# Mutational analysis of a minibinder against an FrmR-family transcriptional regulator

The binder covered a largely hydrophobic surface near the C-terminus of a DNA-binding transcriptional regulator of the FrmR family. This surface comprised two helical segments, the loop between them and the end of the chain, with acidic residues among the nonpolar ones.

Target sequence: MSEHALPAHSGKADNGHSIHHHHEAIAKRLRRAEGHLHTVVQMIDSGRECIDIAQQLSAVEKAIVQAKKALIQDHLDHCLEDVVGTLTHEERRPIDEFKAITKYL

Starting minibinder, 90 residues: MSKKKKRIMKRLKKANKKIEKILFEFWRKKKNKKKREKFKKKFVKVAKKVIRVFRILMGGGDSEEEEEEAEELMEEVEELTEELKEIVNQ

Folding the sequences together gives this model.
Amino acid sequence: MSEHALPAHSGKADNGHSIHHHHEAIAKRLRRAEGHLHTVVQMIDSGRECIDIAQQLSAVEKAIVQAKKALIQDHLDHCLEDVVGTLTHEERRPIDEFKAITKYL
Amino acid sequence: MSKKKKRIMKRLKKANKKIEKILFEFWRKKKNKKKREKFKKKFVKVAKKVIRVFRILMGGGDSEEEEEEAEELMEEVEELTEELKEIVNQ
């Protein structure tokens, strides 16, 4: 059993690029959805009932939508830093607090 | 939470959704440095007010003075959010 498909690109700062830790979690969610989709194809090939196939395919669709939402939310967090550019100490604190509370809104 | 605080919370949630959309659209459009500085200044103002409204709403007190402050700030948040949207559309 091995899950070591990913190269070690976590934590390295690529200017303006995505945070590798969050993208690894998103990629893991997508790989799970990919495996589930493979199972749905096997259900089709084996002649399972259409209602069962549709239910499983709907679950895959929802998983992909959730991964997309997580990616967009992660980019919104980084968009704040990209959009606002250079921050003074006095500007950084309100922006950090805003990022922390918007998750509850 | 009082009825007034609940109404303000709904407005804050709505404004936050608008702000998130505005941030995404501004990021996508890759505006020049001058527009980014203009956006930053206004965004910091909105952020401070959103934070203050949130703190009042999450506070355990139902002081009439704090609820009035939250109402005034919420109006400012809504106005500044529209100004942010205008910057994105320029």

Binder helix 1 lay against target H75, L76, C79, L80 and V83 and also reached T102 and the terminal L105. Binder helix 2 covered target V84, P94, I95, F98 and I101, forming salt bridges with E91 and E97. All structures and binding changes were computed by a predictive model rather than measured in the laboratory. Each candidate was built on, and compared with, the best design so far.

## L12K and I19Y

In the starting design, binder L12 rested on target L105, while I19 only grazed target F98. As a result of L12K and I19Y, predicted affinity decreased sharply. No reliable pose emerged, so the cause could not be traced, although lysine was a plausibly poor partner for a leucine side chain.

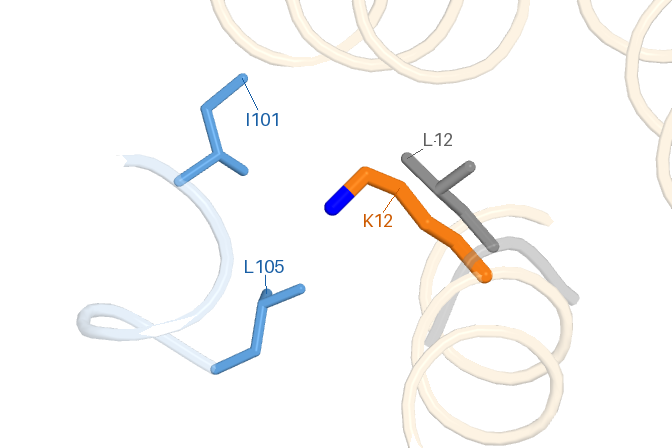
L12K is shown near target I101 and L105, with the old side chain gray, the new one orange and target residues blue. These views use one predicted model apiece and draw its polar contacts as dashes; some don't hold up in repeat predictions, and the text doesn't count them.

## W27Y, F43M and I51V

Binder W27 lay against target H75 and C79, F43 against target L80, I95 and F98, and I51 against target P94, E97, F98 and I101. Swapping in W27Y, F43M and I51V gave a stronger predicted binder, and all three were carried forward. Y27 hydrogen-bonded to target H78 and touched C79 and D82. M43 exchanged target I95 for V84, V51 released target P94, and binder R36 bonded to the target D82 backbone. The new polar contacts may have helped, but no mutation was tested alone.

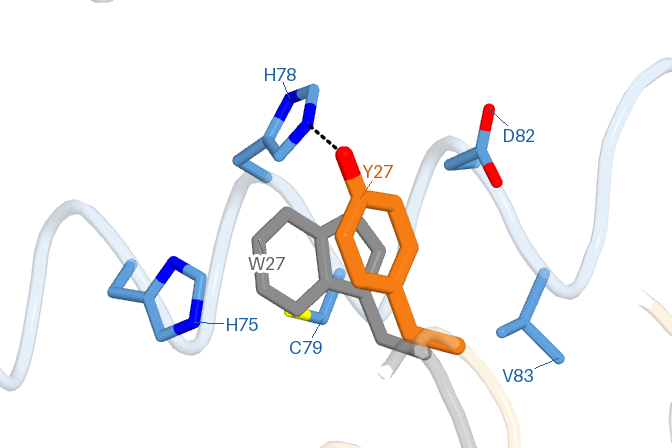
W27Y is shown with target H75, H78, C79 and D82.

## L12A and M43L

Binder L12 contacted target L105, and M43 sat among target L80, V84 and F98. With L12A and M43L, modelled affinity fell. A12 made no lasting contact, and L43 touched only target I95. Both side chains probably lacked the reach to preserve the earlier hydrophobic packing.

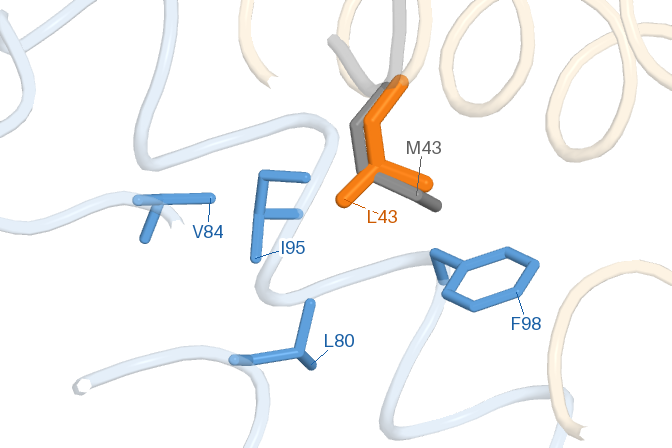
M43L is shown with target L80, V84, I95 and F98.

## N16S, I19V and F26L

Along binder helix 1, N16 met target L105, I19 brushed target F98 and F26 covered target V83. N16S, I19V and F26L were predicted to weaken binding. S16 scarcely reached target F98 and L105, although V19 settled against F98 and L26 retained V83. Binder K40 also lost its salt bridge to target E91, so the cost may have been spread across the interface.

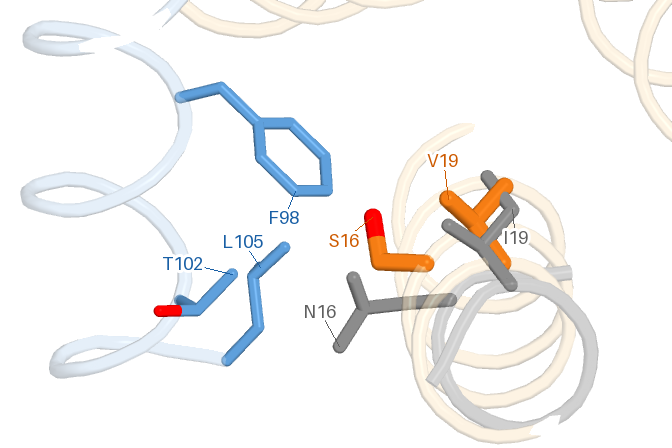
N16S and I19V are shown with target F98, T102 and L105.

## N16H and F54W

Binder N16 and F54 shared target L105, and F54 also touched target I101 and Y104. Binding was computed for the N16H and F54W candidate, and the result was a loss relative to the best design so far. H16 gained hydrogen bonds to target T102 and the F98 backbone, but neither W54 nor binder L12 reached target L105. Poorer coverage of that leucine may have outweighed the new bonds.

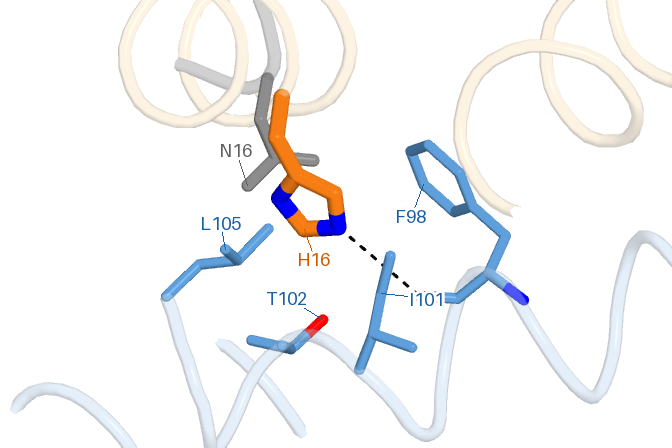
N16H is shown with target F98, I101, T102 and L105.

## K13S, K40R and K48Y

Binder K13 touched target L105, and K48 target P94. Binder K40 lay along target V84 and L87, bonded to the T86 backbone and paired with E91. After K13S, K40R and K48Y, predicted affinity held, and the mutations were not retained. S13 hydrogen-bonded to the target L105 backbone, R40 kept the salt bridge and Y48 stayed on target P94. Each replacement apparently preserved enough of its predecessor's role.

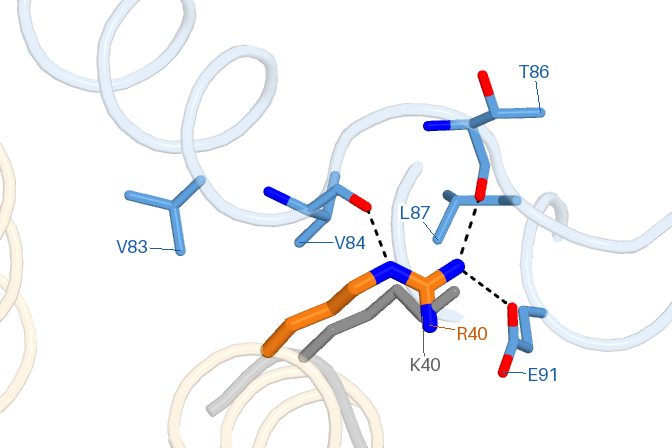
K40R is shown with target V84, T86, L87 and E91.

## K13I, L23F and R55E

Binder K13 met target L105, L23 nestled against target L80 and V83, and R55 paired with target E97. Introducing K13I, L23F and R55E left a far weaker predicted binder, for which no dependable pose was found. Repulsion between binder E55 and target E97, or crowding by the new phenylalanine, could have been responsible.

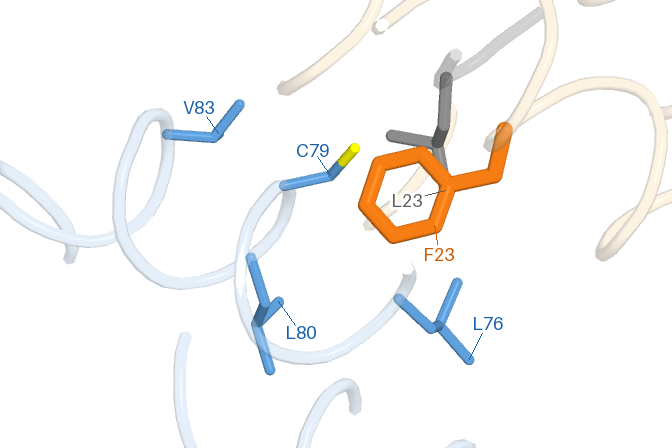
L23F is shown with target L76, C79, L80 and V83.

## F26Y and A47N

Binder F26 rested on target V83, and the methyl group of A47 on target F98. With F26Y and A47N, computed affinity fell steeply. Y26 kept its partner and N47 contacted target I95 and F98, but binder R36 lost its backbone hydrogen bond and K40 its salt bridge. Burial of a polar amide among nonpolar side chains was a likely penalty, though it was not isolated.

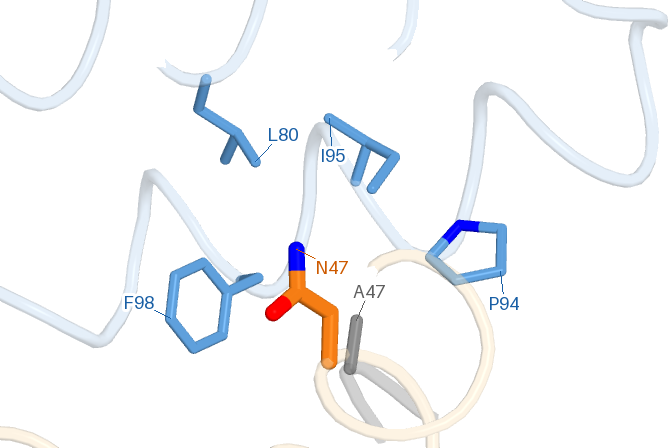
A47N is shown with target L80, P94, I95 and F98.

## N16I and K40L

Binder N16 touched target L105, while K40 held the target loop and E91. N16I and K40L weakened predicted binding. I16 met target T102 instead, and L40 lay on target C79 and V83. Leucine could supply neither the hydrogen bond nor the salt bridge of lysine, which probably loosened the hold on the loop.

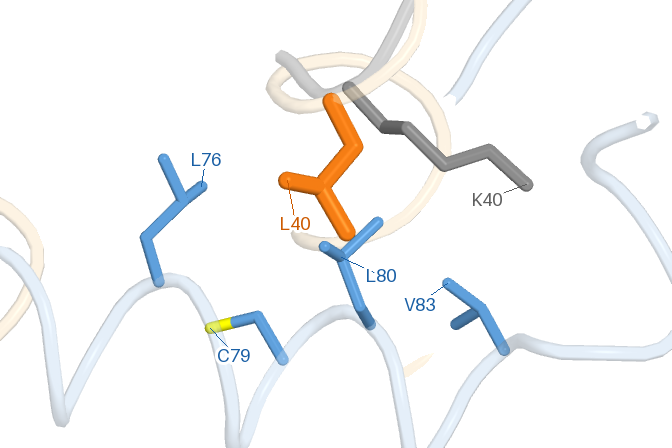
K40L is shown near target C79 and V83, with the old binder laid onto the new pose.

## N16S, F26I and A47D

Binder N16, F26 and A47 contacted target L105, V83 and F98, respectively. When binding was modelled for N16S, F26I and A47D, the result was a large loss against the best design so far. The binder could not be placed with confidence. One possible cause was the cost of stripping water from a carboxylate beside target F98.

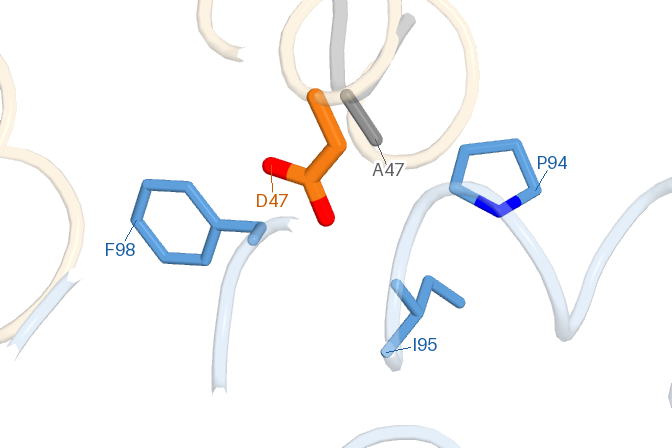
A47D is shown with target P94, I95 and F98.

## Y27W, M43R and F54M

Binder Y27 hydrogen-bonded to target H78, M43 contacted target L80, V84 and F98, and F54 covered target I101, Y104 and L105. As a result of Y27W, M43R and F54M, expected affinity decreased greatly. M54 kept the same partners, but W27 touched only target C79 and R43 made merely glancing contacts. A charged group probably suited the hydrophobic centre poorly.

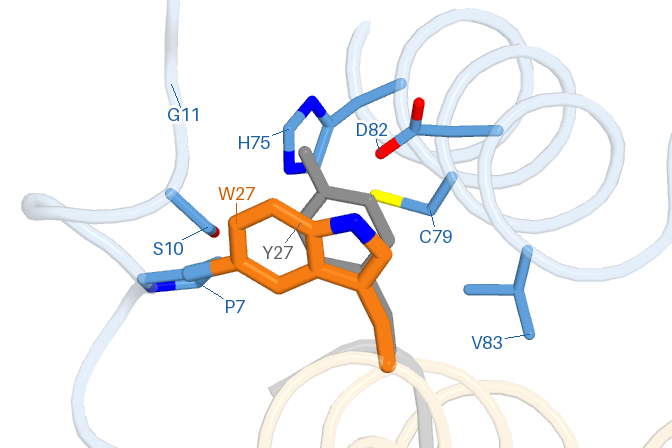
Y27W is shown near target H75, C79, D82 and V83, with the old binder laid onto the new pose.

## N16F and V44I

Binder N16 reached only target L105, and V44 lay against target E91 and I95. Swapping in N16F and V44I produced a stronger predicted binder, which became the best design so far. F16 spanned target L76, F98, T102 and L105, while I44 kept the partners of valine. The phenyl ring, larger and less polar than that of histidine, may have helped by bridging both target helices, although V44I could also have contributed.

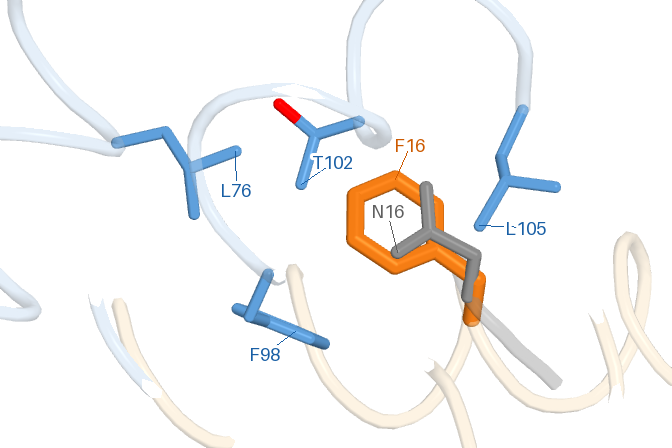
N16F is shown with target L76, F98, T102 and L105.

## L12R and F16T

Binder L12 sat on target L105, beside the broad patch covered by F16. With L12R and F16T, predicted affinity dropped. R12 only skimmed target I101 and T16 kept just target L105, from which binder K13 and F54 withdrew. Reduced nonpolar coverage was the likely reason.

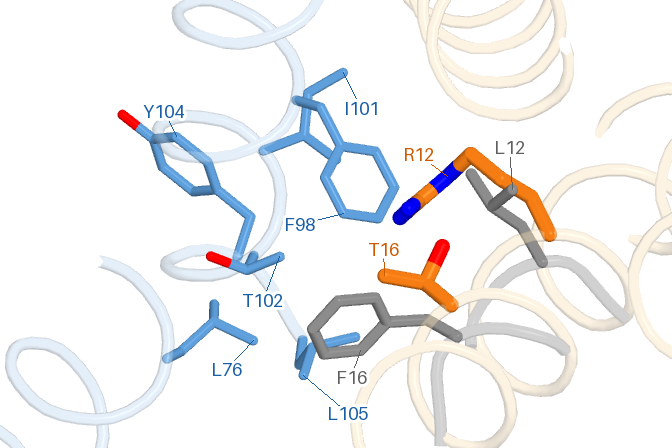
F16T and L12R are shown with target L76, F98, I101 and L105.

## L23F and V50Q

Binder L23 contacted target C79, L80 and V83, and V50 bordered target F98. L23F and V50Q greatly weakened modelled binding, leaving no trustworthy pose. Phenylalanine at binder position 23 had again accompanied a severe loss, suggesting limited room, but a polar glutamine beside target F98 was also a plausible cause.

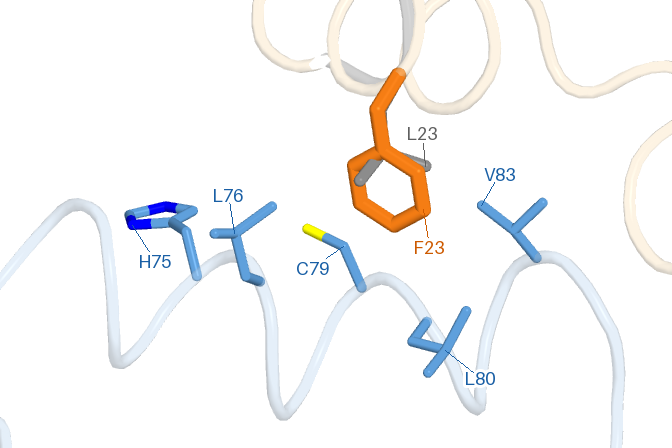
L23F is shown with target H75, L76, C79, L80 and V83.

## K13Y and K40G

Binder K13 touched target L105, and K40 bonded to the target backbone at V84 and T86. Binding was computed for K13Y with K40G, and the outcome was a heavy loss. Y13 stayed on target L105, but G40 hardly reached the target, and the pose shifted, with binder L23 leaving target L80 and V83. Glycine probably removed an anchor and may also have destabilized binder helix 2.

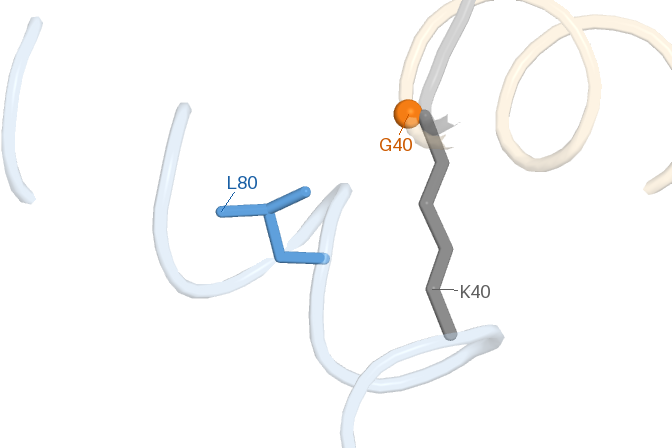
K40G is shown near target L80, with the old binder laid onto the new pose.

## L12W and A47L

Binder L12 met target L105, and A47 faced target F98. As a result of L12W and A47L, predicted affinity decreased markedly. W12 added target I101 and L47 added target L80, yet binder K13, F16 and M43 lost target L105, L76 and L80, respectively. The larger side chains appeared to displace their neighbours.

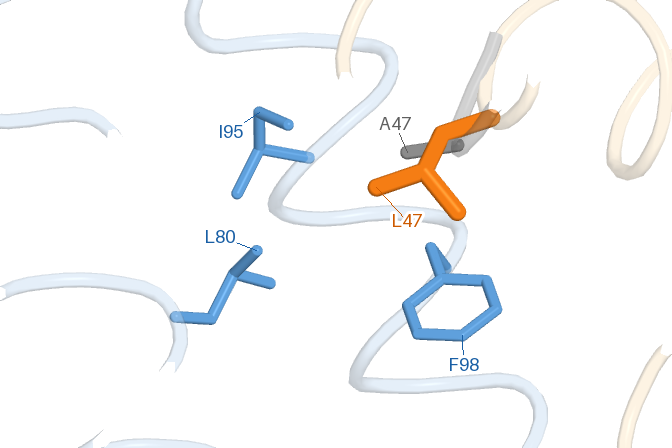
A47L is shown with target L80, I95 and F98.

## E20R and L23I

Binder E20 only brushed target I72 and L76, while L23 lay on target C79, L80 and V83. Substituting E20R and L23I left a stronger binder in the prediction, and both were carried forward. R20 packed against target I72 and L76, I23 exchanged target V83 for L76, and binder M43 regained target V84. Arginine's long aliphatic stem and the branched isoleucine may together have improved the fit around target L76.

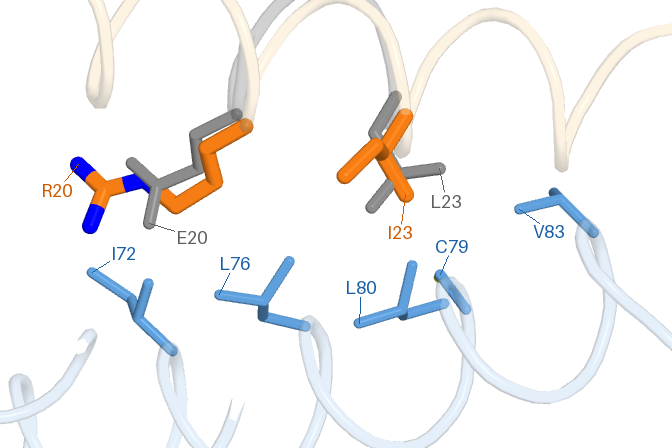
L23I and E20R are shown with target I72, L76, C79 and L80.

## R36F and I44L

Binder R36 engaged both the backbone and the carboxylate of target D82, and I44 touched target E91 and I95. With R36F and I44L, computed affinity stayed about where it was, and neither was kept. F36 lay on target V83 and V84, and L44 retained the partners of isoleucine. New hydrophobic contact may have offset the lost polar bonds.

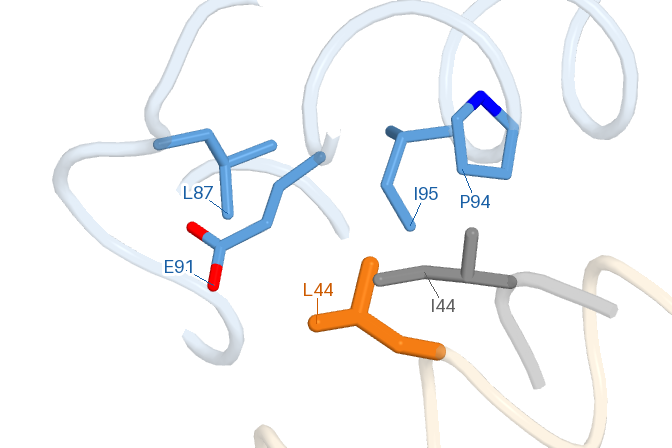
I44L is shown with target L87, E91, P94 and I95.

## K13A and R20Q

Binder K13 rested on target L105, and R20 on target I72 and L76. K13A and R20Q were predicted to weaken binding. A13 scarcely reached target L105 and Q20 kept only target L76, while binder F16 lost target L76 and F54 lost target L105. The shorter side chains probably left both edges of the site less well covered.

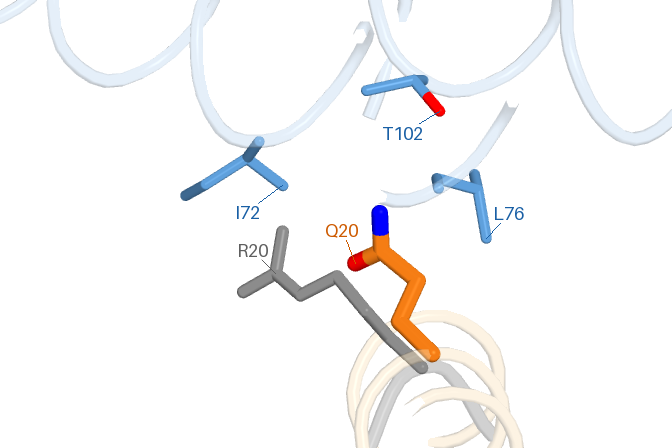
R20Q is shown with target I72, L76 and T102.

## The final design and the preferences of the target

The best design overall was the E20R and L23I candidate, which also carried N16F, W27Y, F43M, V44I and I51V. It was predicted to bind far better than the starting design, and its interface was modelled with confidence.

Final sequence: MSKKKKRIMKRLKKAFKKIRKIIFEFYRKKKNKKKREKFKKKMIKVAKKVVRVFRILMGGGDSEEEEEEAEELMEEVEELTEELKEIVNQ

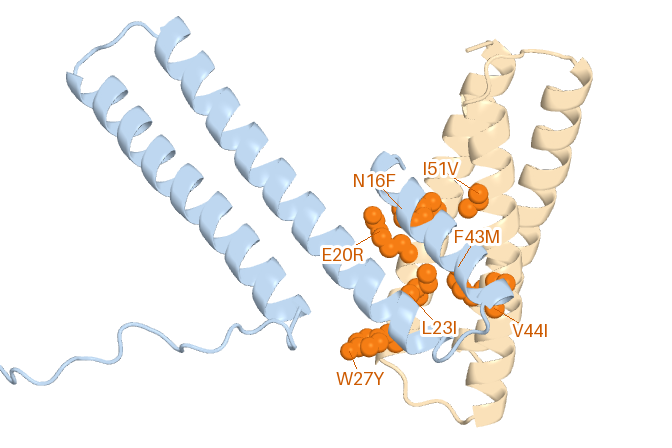
The final complex is shown with the target pale blue, the binder pale orange and side chains that differ from the start as orange spheres.

Because mutations always came in groups, preferences at single positions remained inferences. On binder helix 1, the predictions favored leucine at 12 against target L105 and phenylalanine at 16 between target L76 and F98. They also favored a long arginine at 20 over target I72, an aliphatic residue at 23 against target L80, and tyrosine at 27 bonded to target H78.

On binder helix 2, they favored a nonpolar rim around target F98, made of flexible methionine at 43, small alanine at 47 and valines at 50 and 51, with phenylalanine at 54 covering the target's C-terminus. Binder position 40 was best served by a long, positively charged side chain able to reach the target loop and E91, whereas positions 36, 44 and 48 tolerated the alternatives tried.

The predictions disfavored candidates that put polar or charged groups at binder positions 43, 47 or 50, added bulk at 23 or 47, removed the charge at 40, reversed it at 55, or replaced leucine at 12. Additional contacts were of little predicted benefit when they came at the expense of existing hydrophobic packing.